Q: The target is a DUF4362 domain-containing protein from Bacillaceae: MKIQYKKYALPIVSLALFTLIGCANNEKNNNKNETYTFEASKKRGDIIENNDKIYNIEKLDTFVENYNSNKDDSVRITKFNNKNEPIIIDLTVKKEKGSTSIYYDVDYTKTSEKHNENKDIQYSNNTCQKIQKDTGDNKVTYKLECPDTINLITAPK

The starting minibinder is: MKIELTKVGSKYHFTFAGMRFELDADEHGSFQMRLLPDSEPKPETNEEFALMFAGVREALAEIKAAQ

The predicted pose of the binder on its target:
């Protein structure tokens, strides 16, 4: 009985073909929903909030530093709910004559969760004038200042 | 890319990538968008998403400058 090495039956034949699987998957998965899974977001290097875990938060620190230095930057924050449905947030530093602002663009189309008073909103935008890192006793909060303050992400220390 | 906004009551309508949207913008240039009921949802790429937002911001800025 040779149950284990059945998977080894072609050890040499498989060596060159494994490198092509990624490219084919990308074309077969032209379904935009697969682009926004947790695994795809992590592979892309997004800032991720998933339950109580935050990934790549240092990119947000760099974004704040670049904003303060009037340097171009853009980051994506992908926030997953408990059904693994994402809210996708794009922040872009926009330099204009005499000022620097931040575009805060949100895509709600991939979540069924209520995200504001009117849950049928699919996209929203704010033009914000400031981002800052607010360090509290047990937490760090990144805040955007638009007409109103937006709490972007809160992380434990 | 130029997005043409059509005023419908207090809001705007526009078409992008074959989708029809209703746009609600405030006095500060912030906005929210909904897919109109007669429009089919379509997958978007990051590039289409950015183009749509940039086009809407430009169109709103032109309207404000004409006031």
């Amino acid at each position: 009985m040779k149950i284990q090495y059945k998977k080894y039956a072609l050890p040499i034949v498989s060596l060159a073909l494994f490198t092509l699987i990624g490219c084919a998957n990308n074309e077969k998965n032209n379904n935009k929903n697969e682009t926004y899974t947790f695994e795809a977001s992590k592979k892309r290097g997004d800032i991720i909030e998933n339950n109580d875990k935050i990934y790549n938060i240092e990119k947000l620190d760099t974004f704040v530093e670049n904003y303060n230095s009037n340097k171009d930057d853009s980051v994506r924050i992908t926030k997953f709910n408990n059904k693994n449905e994402p809210i996708i947030i794009d922040l872009t530093v926009k330099k204009e004559k005499g000022s620097t602002s931040i575009y805060y663009d949100v895509d709600y189309t991939k979540t069924s969760e209520k995200h504001n008073e009117n849950k049928d909103i699919q996209y929203s935008n704010n033009t914000c004038q400031k981002i800052q890192k607010d360090t509290g006793d047990n937490k760090v909060t990144y805040k955007l200042e638009c007409p109103d303050t937006i709490n972007l992400i809160t992380a434990p220390k | 890319m130029k997005i043409e906004l059509t005023k419908v009551g207090s809001k705007y309508h526009f078409t992008f990538a074959g989708m029809r949207f209703e746009l609600d913008a405030d006095e500060h240039g912030s906005f929210q968008m909904r897919l109109l009921p007669d429009s089919e949802p379509k997958p978007e790429t990051n590039e289409e998403f950015a183009l749509m937002f940039a086009g809407v911001r430009e169109a709103l800025a032109e309207i404000k400058a004409a006031q």

A: All structures and binding outcomes here are computed predictions, not measurements.

Q: Does the binder's Phe31Lys/Arg57Glu variant hold on to the target more tightly?

A: Seemingly not; its predicted grip loosens, and no reliable pose emerges. Originally, Phe31 in binder strand 4 pairs backbones with target Asn125 and rests against it, while Arg57 in helix 1 touches target Tyr103 and forms a salt bridge with Asp105. Glutamate may repel that aspartate, though either mutation could be responsible.

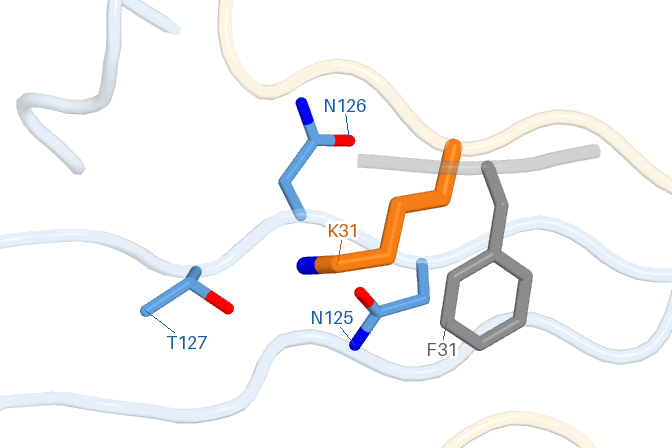
Phe31Lys on the earlier pose, with the old side chain gray, the new one orange, and target Asn125, Asn126 and Thr127 blue. In every panel, a dashed line is a polar contact in that particular model; some don't hold up in repeat predictions, and the text doesn't count them.

Q: With Met33Ile, does the binder still hold on as well as before?

A: Yes, about as well, by prediction. Either side chain at this strand 4 position lies against target Tyr123, and backbone pairing with Gln122 and Tyr123 persists. The pose shifts, with binder Phe21 leaving target Tyr123 and binder Gln32 leaving target Ser124. The starting sequence remains the working design.

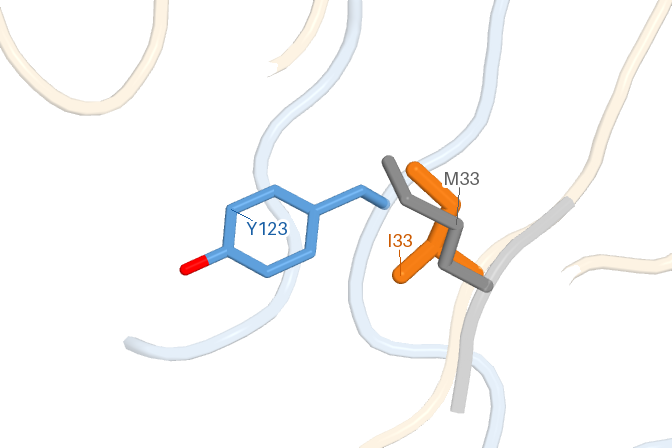
Met33Ile beside target Tyr123, with the old binder laid onto the new pose.

Q: Would Asn46Gln/Met52Trp bind more weakly than the working design, or more strongly?

A: Probably neither; predicted binding is roughly equal, so neither mutation is kept. Despite a shifted pose, both helix 1 positions retain their roles: Gln46 still hydrogen-bonds to target Tyr36 and touches Arg76, adding packing against Tyr36, while Trp52 meets target Tyr123 as methionine does.

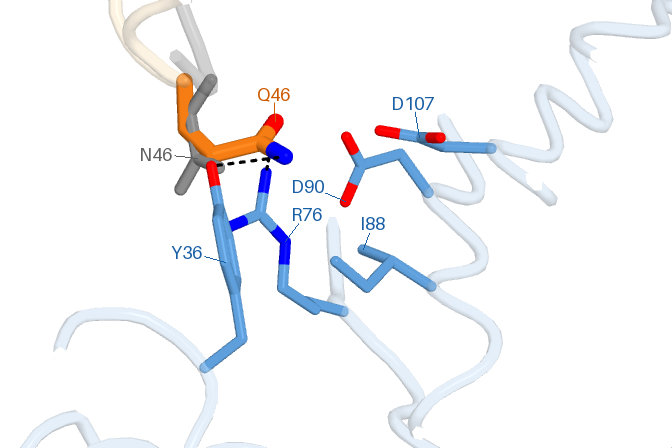
Asn46Gln with target Tyr36, Arg76 and nearby residues.

Q: Should I prioritize Met33Ile/Glu44Leu when choosing which binders to make?

A: Yes; predicted binding rises, and this becomes the working design. The binder's loop residue Glu44 only grazes the target, whereas Leu44 lies against target Tyr123 and hydrogen-bonds through its backbone to Tyr36 and Lys110. Binder Ile33 keeps methionine's contacts, although Phe21, Ser30 and Gln32 lose some packing. Since Met33Ile alone is neutral, the gain probably comes from leucine, whose nonpolar side chain suits a tyrosine ring.

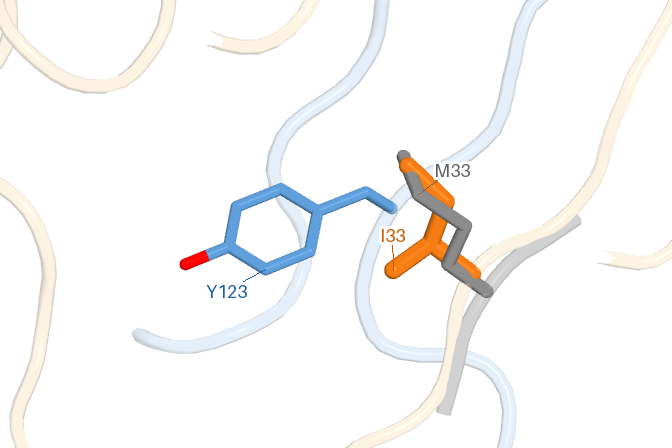
Met33Ile beside target Tyr123.

Q: What is the expected outcome of Ile33Val relative to the working design?

A: Binding is likely impaired. Valine keeps the backbone pairing and the contact with target Tyr123, but the pose shifts: binder Leu35 loses its backbone hydrogen bond to target Gln122, while binder Asn46 gains contact with target Tyr36. Valine may fill this space less well than isoleucine or methionine.

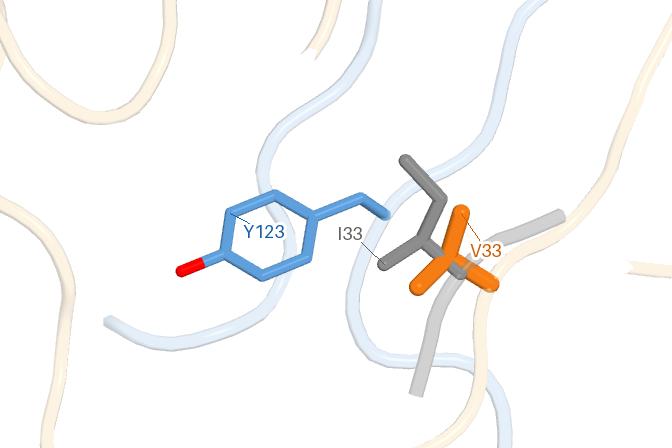
Ile33Val beside target Tyr123.

Q: Does Phe31Val/Arg57Glu bind less or more avidly than the working design?

A: Far less avidly, by prediction, with no dependable pose. This step removes the ring lying on target Asn125 and reverses the charge facing target Asp105. Arg57Glu is again a suspect, but it never appears alone.

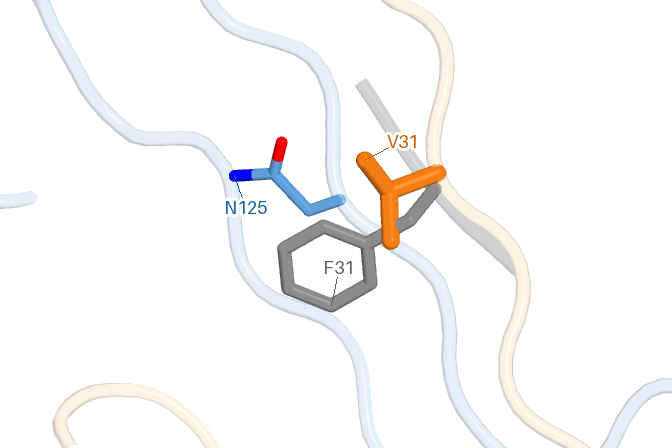
Phe31Val on the earlier pose, beside target Asn125.

Q: Does Phe49Gln hold on to the target more tightly?

A: Seemingly yes; predicted binding improves, and the mutation is carried forward. In helix 1, Phe49 presses against target Asp105, Val106, Asp107 and Tyr123, while Gln49 touches only Asp107 and Tyr123. A bulky nonpolar ring may fit poorly beside those acidic groups. Binder Asn46 also switches its hydrogen bond from target Arg76 to Tyr36, and binder Ser30 regains target Asn126.

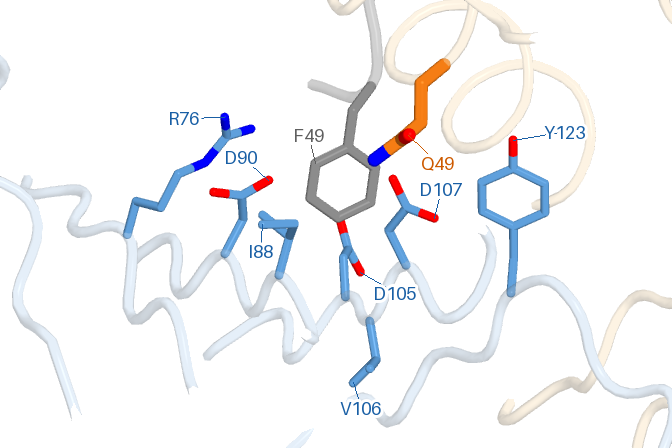
Phe49Gln with target Asp105, Val106, Asp107, Tyr123 and nearby residues.

Q: With Phe21Tyr/Phe31Trp, does the binder still hold on as well?

A: No, it is predicted to hold on less well. Position 21, in strand 3, only brushes target Tyr123 either way. Trp31 keeps the backbone pairing, adds a hydrogen bond to target Asn125 and reaches Ser124, but binder Phe53 loses target Asn125. The larger ring may crowd Phe53, though the mutations' effects cannot be separated.

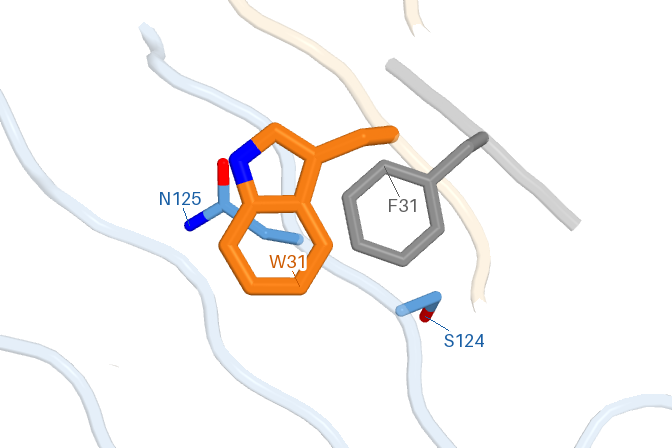
Phe31Trp beside target Ser124 and Asn125.

Q: Would Leu44His bind more weakly or more strongly?

A: Far more weakly, the prediction says. Histidine in this binder loop still meets target Tyr123 and even adds a hydrogen bond to it, so the contacts don't explain the drop. Leucine also appears to outdo glutamate here, which suggests a preference for a nonpolar side chain.

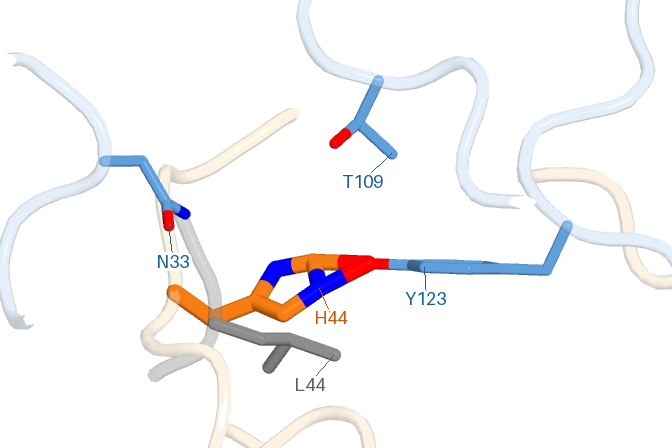
Leu44His with target Asn33, Thr109 and Tyr123.

Q: Should I prioritize Arg34Met?

A: There is no particular reason to; predicted binding is about unchanged, and Arg34 stays. The pose shifts, with methionine in strand 4 keeping contact with target Asp120 and adding Ile121. Arginine has no salt bridge to Asp120 in the working design, which may be why its charge is dispensable.

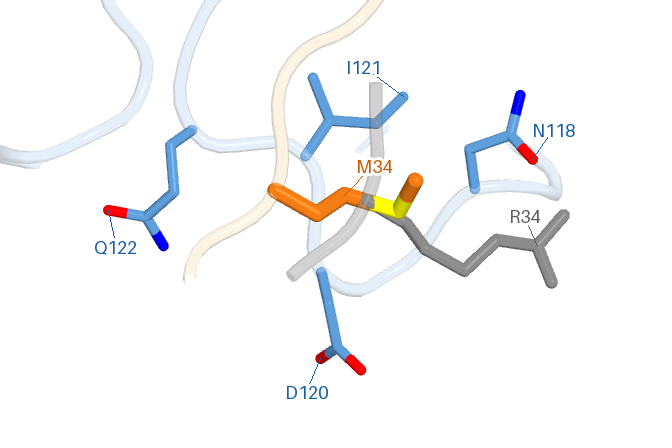
Arg34Met with target Asn118, Asp120, Ile121 and Gln122.

Q: What outcome is expected for Leu35Ser/Arg57Lys?

A: Binding is likely impaired relative to the working design. In strand 4, Ser35 hydrogen-bonds to target Gln122, which leucine only skims. Lys57, however, loses arginine's salt bridge to target Asp105 and its packing against Tyr103. Arginine's longer reach and flat charged tip may matter, although serine could share the blame.

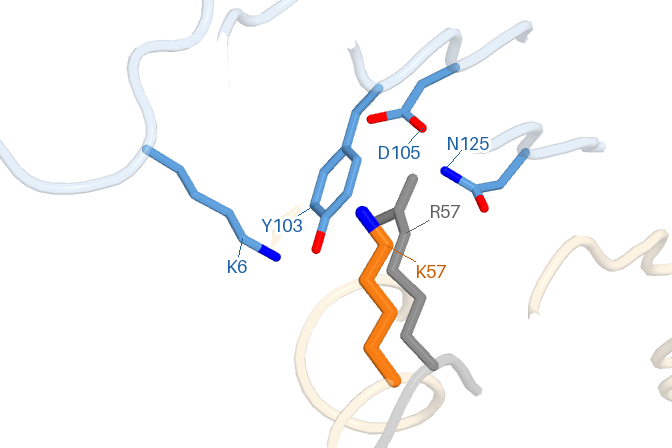
Arg57Lys with target Lys6, Tyr103, Asp105 and Asn125.

Q: Can you tell me whether Met52Val/Phe53Ile binds less or more avidly?

A: Less avidly, as modelled. In helix 1, Val52 loses methionine's contact with target Tyr123, and Ile53 keeps target Tyr123 and Asn125 but gives up Asp105 and Ser124. Binder Gln49 also leaves target Asp107. The smaller side chains probably cover the target's strands less fully, and new contacts from binder Ser30 and Gln32 apparently don't compensate.

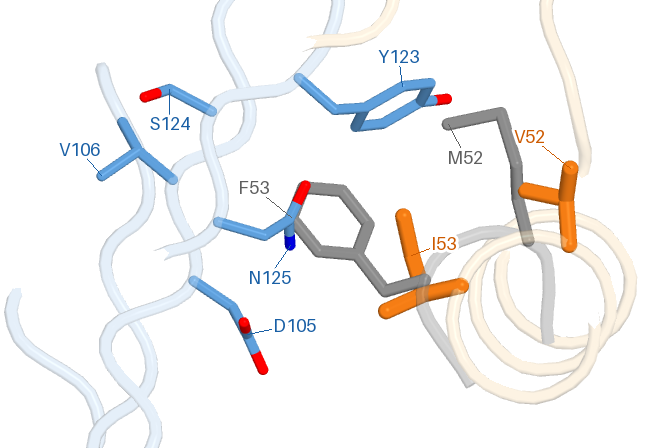
Met52Val/Phe53Ile with target Asp105, Val106, Tyr123, Ser124 and Asn125.

Q: Does Leu35Ile hold on more tightly?

A: Seemingly not; its computed grip loosens. Ile35 settles against target Gln122 and makes a backbone hydrogen bond to it, where leucine hardly makes contact. These added contacts leave the loss unexplained.

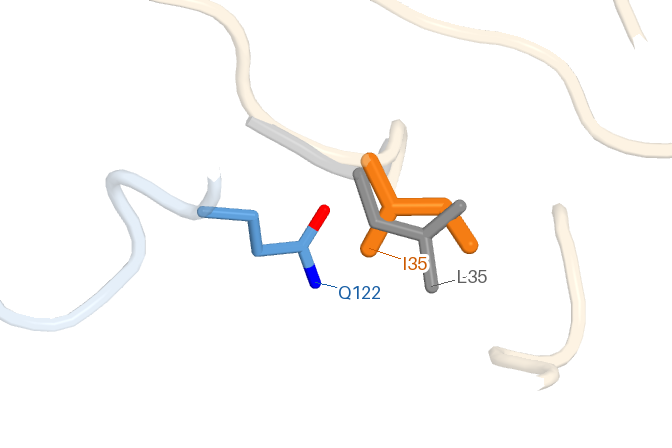
Leu35Ile beside target Gln122.

Q: With Gly29Leu/Gln49Val, does the binder hold on as well as before?

A: Yes, and even better by prediction, so both mutations join the working design. Leu29, in strand 4, only grazes target Asn125 and Thr127, adding little contact over glycine. Val49 keeps target Tyr123 and releases Asp107. Binder Ser30 trades target Asn126 for a hydrogen bond to the Thr127 backbone, and binder Asn46 regains its bond to target Arg76. A compact residue at 49 may let the helix sit better, but neither mutation can take sole credit.

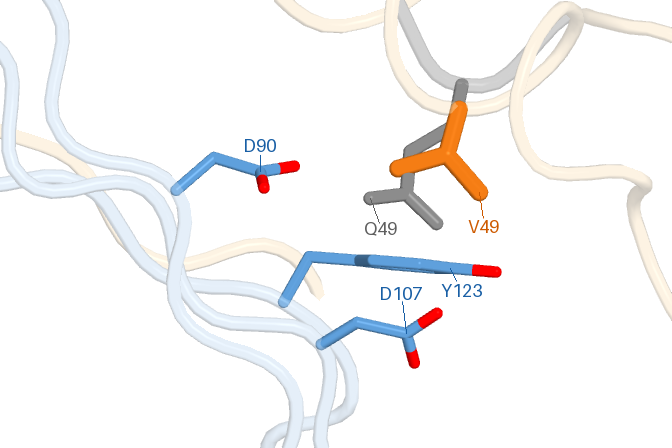
Gln49Val with target Asp90, Asp107 and Tyr123.

Q: Would Leu44Trp/Arg57Tyr bind more weakly or more strongly?

A: Far more weakly, by prediction, and without a trustworthy pose. Tyrosine cannot replace arginine's salt bridge to target Asp105, and tryptophan may be too bulky for the loop, where Leu44 now just brushes target Lys110 and Tyr123. Either could account for the fall.

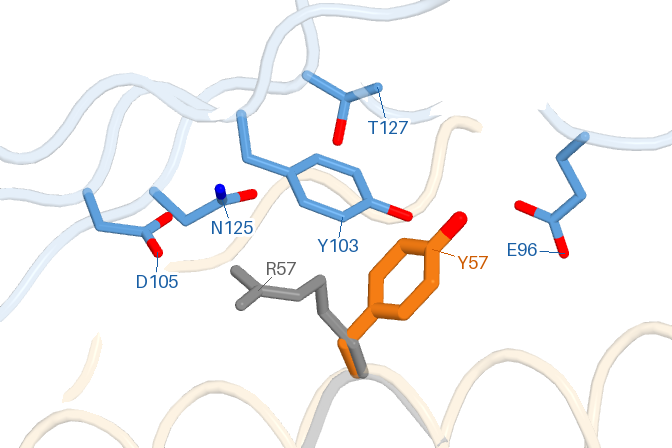
Arg57Tyr on the earlier pose, with target Tyr103, Asp105 and nearby residues.

Q: Should I prioritize Ser30Ala/Ile33Glu?

A: No, deprioritize it; predicted binding falls. Ala30 lacks the hydroxyl that bonds strand 4 to the backbone of target Thr127. The binder adopts a different pose, where Glu33 forms a salt bridge with target Lys94 instead of pairing with Gln122 and Tyr123. A charge probably suits isoleucine's site poorly, though both mutations may contribute.

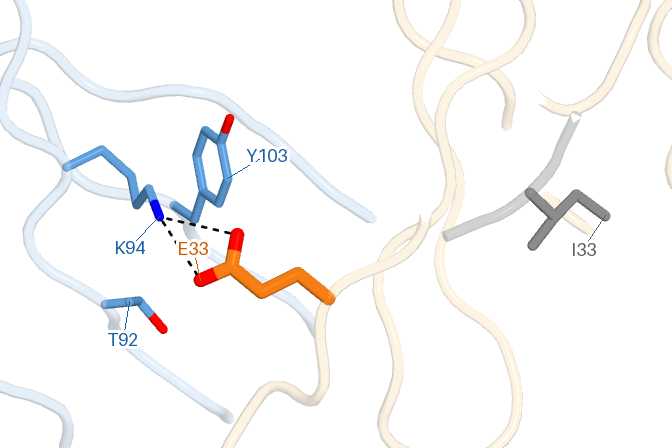
Ile33Glu with target Thr92, Lys94 and Tyr103, the old binder laid onto the new pose.

Q: Which design ranks best overall?

A: The one carrying Gly29Leu/Met33Ile/Glu44Leu/Phe49Val, which has a confidently modelled interface and is predicted to bind far better than the start: MKIELTKVGSKYHFTFAGMRFELDADEHLSFQIRLLPDSEPKPLTNEEVALMFAGVREALAEIKAAQ

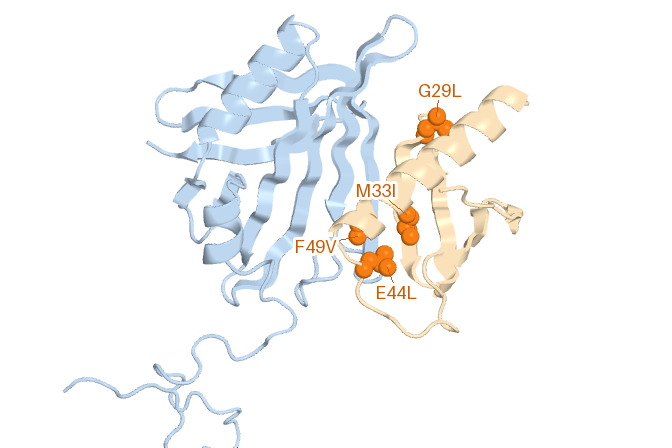
The final complex, with the target pale blue, the binder pale orange and side chains that differ from the start as orange spheres.

Q: What does this target want from a binder?

A: The predictions favor a binder strand that pairs backbones with target Gln122, Tyr123 and Asn125, carrying phenylalanine at 31 and isoleucine or methionine at 33, with Ser30 reaching target Thr127. On the binder's helix, they favor large nonpolar Met52 and Phe53 over target Tyr123, something smaller than phenylalanine at 49, an amide at 46 for target Tyr36, and arginine at 57 for target Tyr103 and Asp105. Leucine is preferred at binder positions 35 and 44 despite little contact in the final model, while 34 tolerates methionine.

They disfavor valine at 33, isoleucine at 35 and histidine at 44. On the less certain evidence of paired mutations, they also disfavor replacing Phe31 or Arg57, shrinking 52 and 53, or putting a negative charge at 33. An extra hydrogen bond is no guarantee of better predicted binding.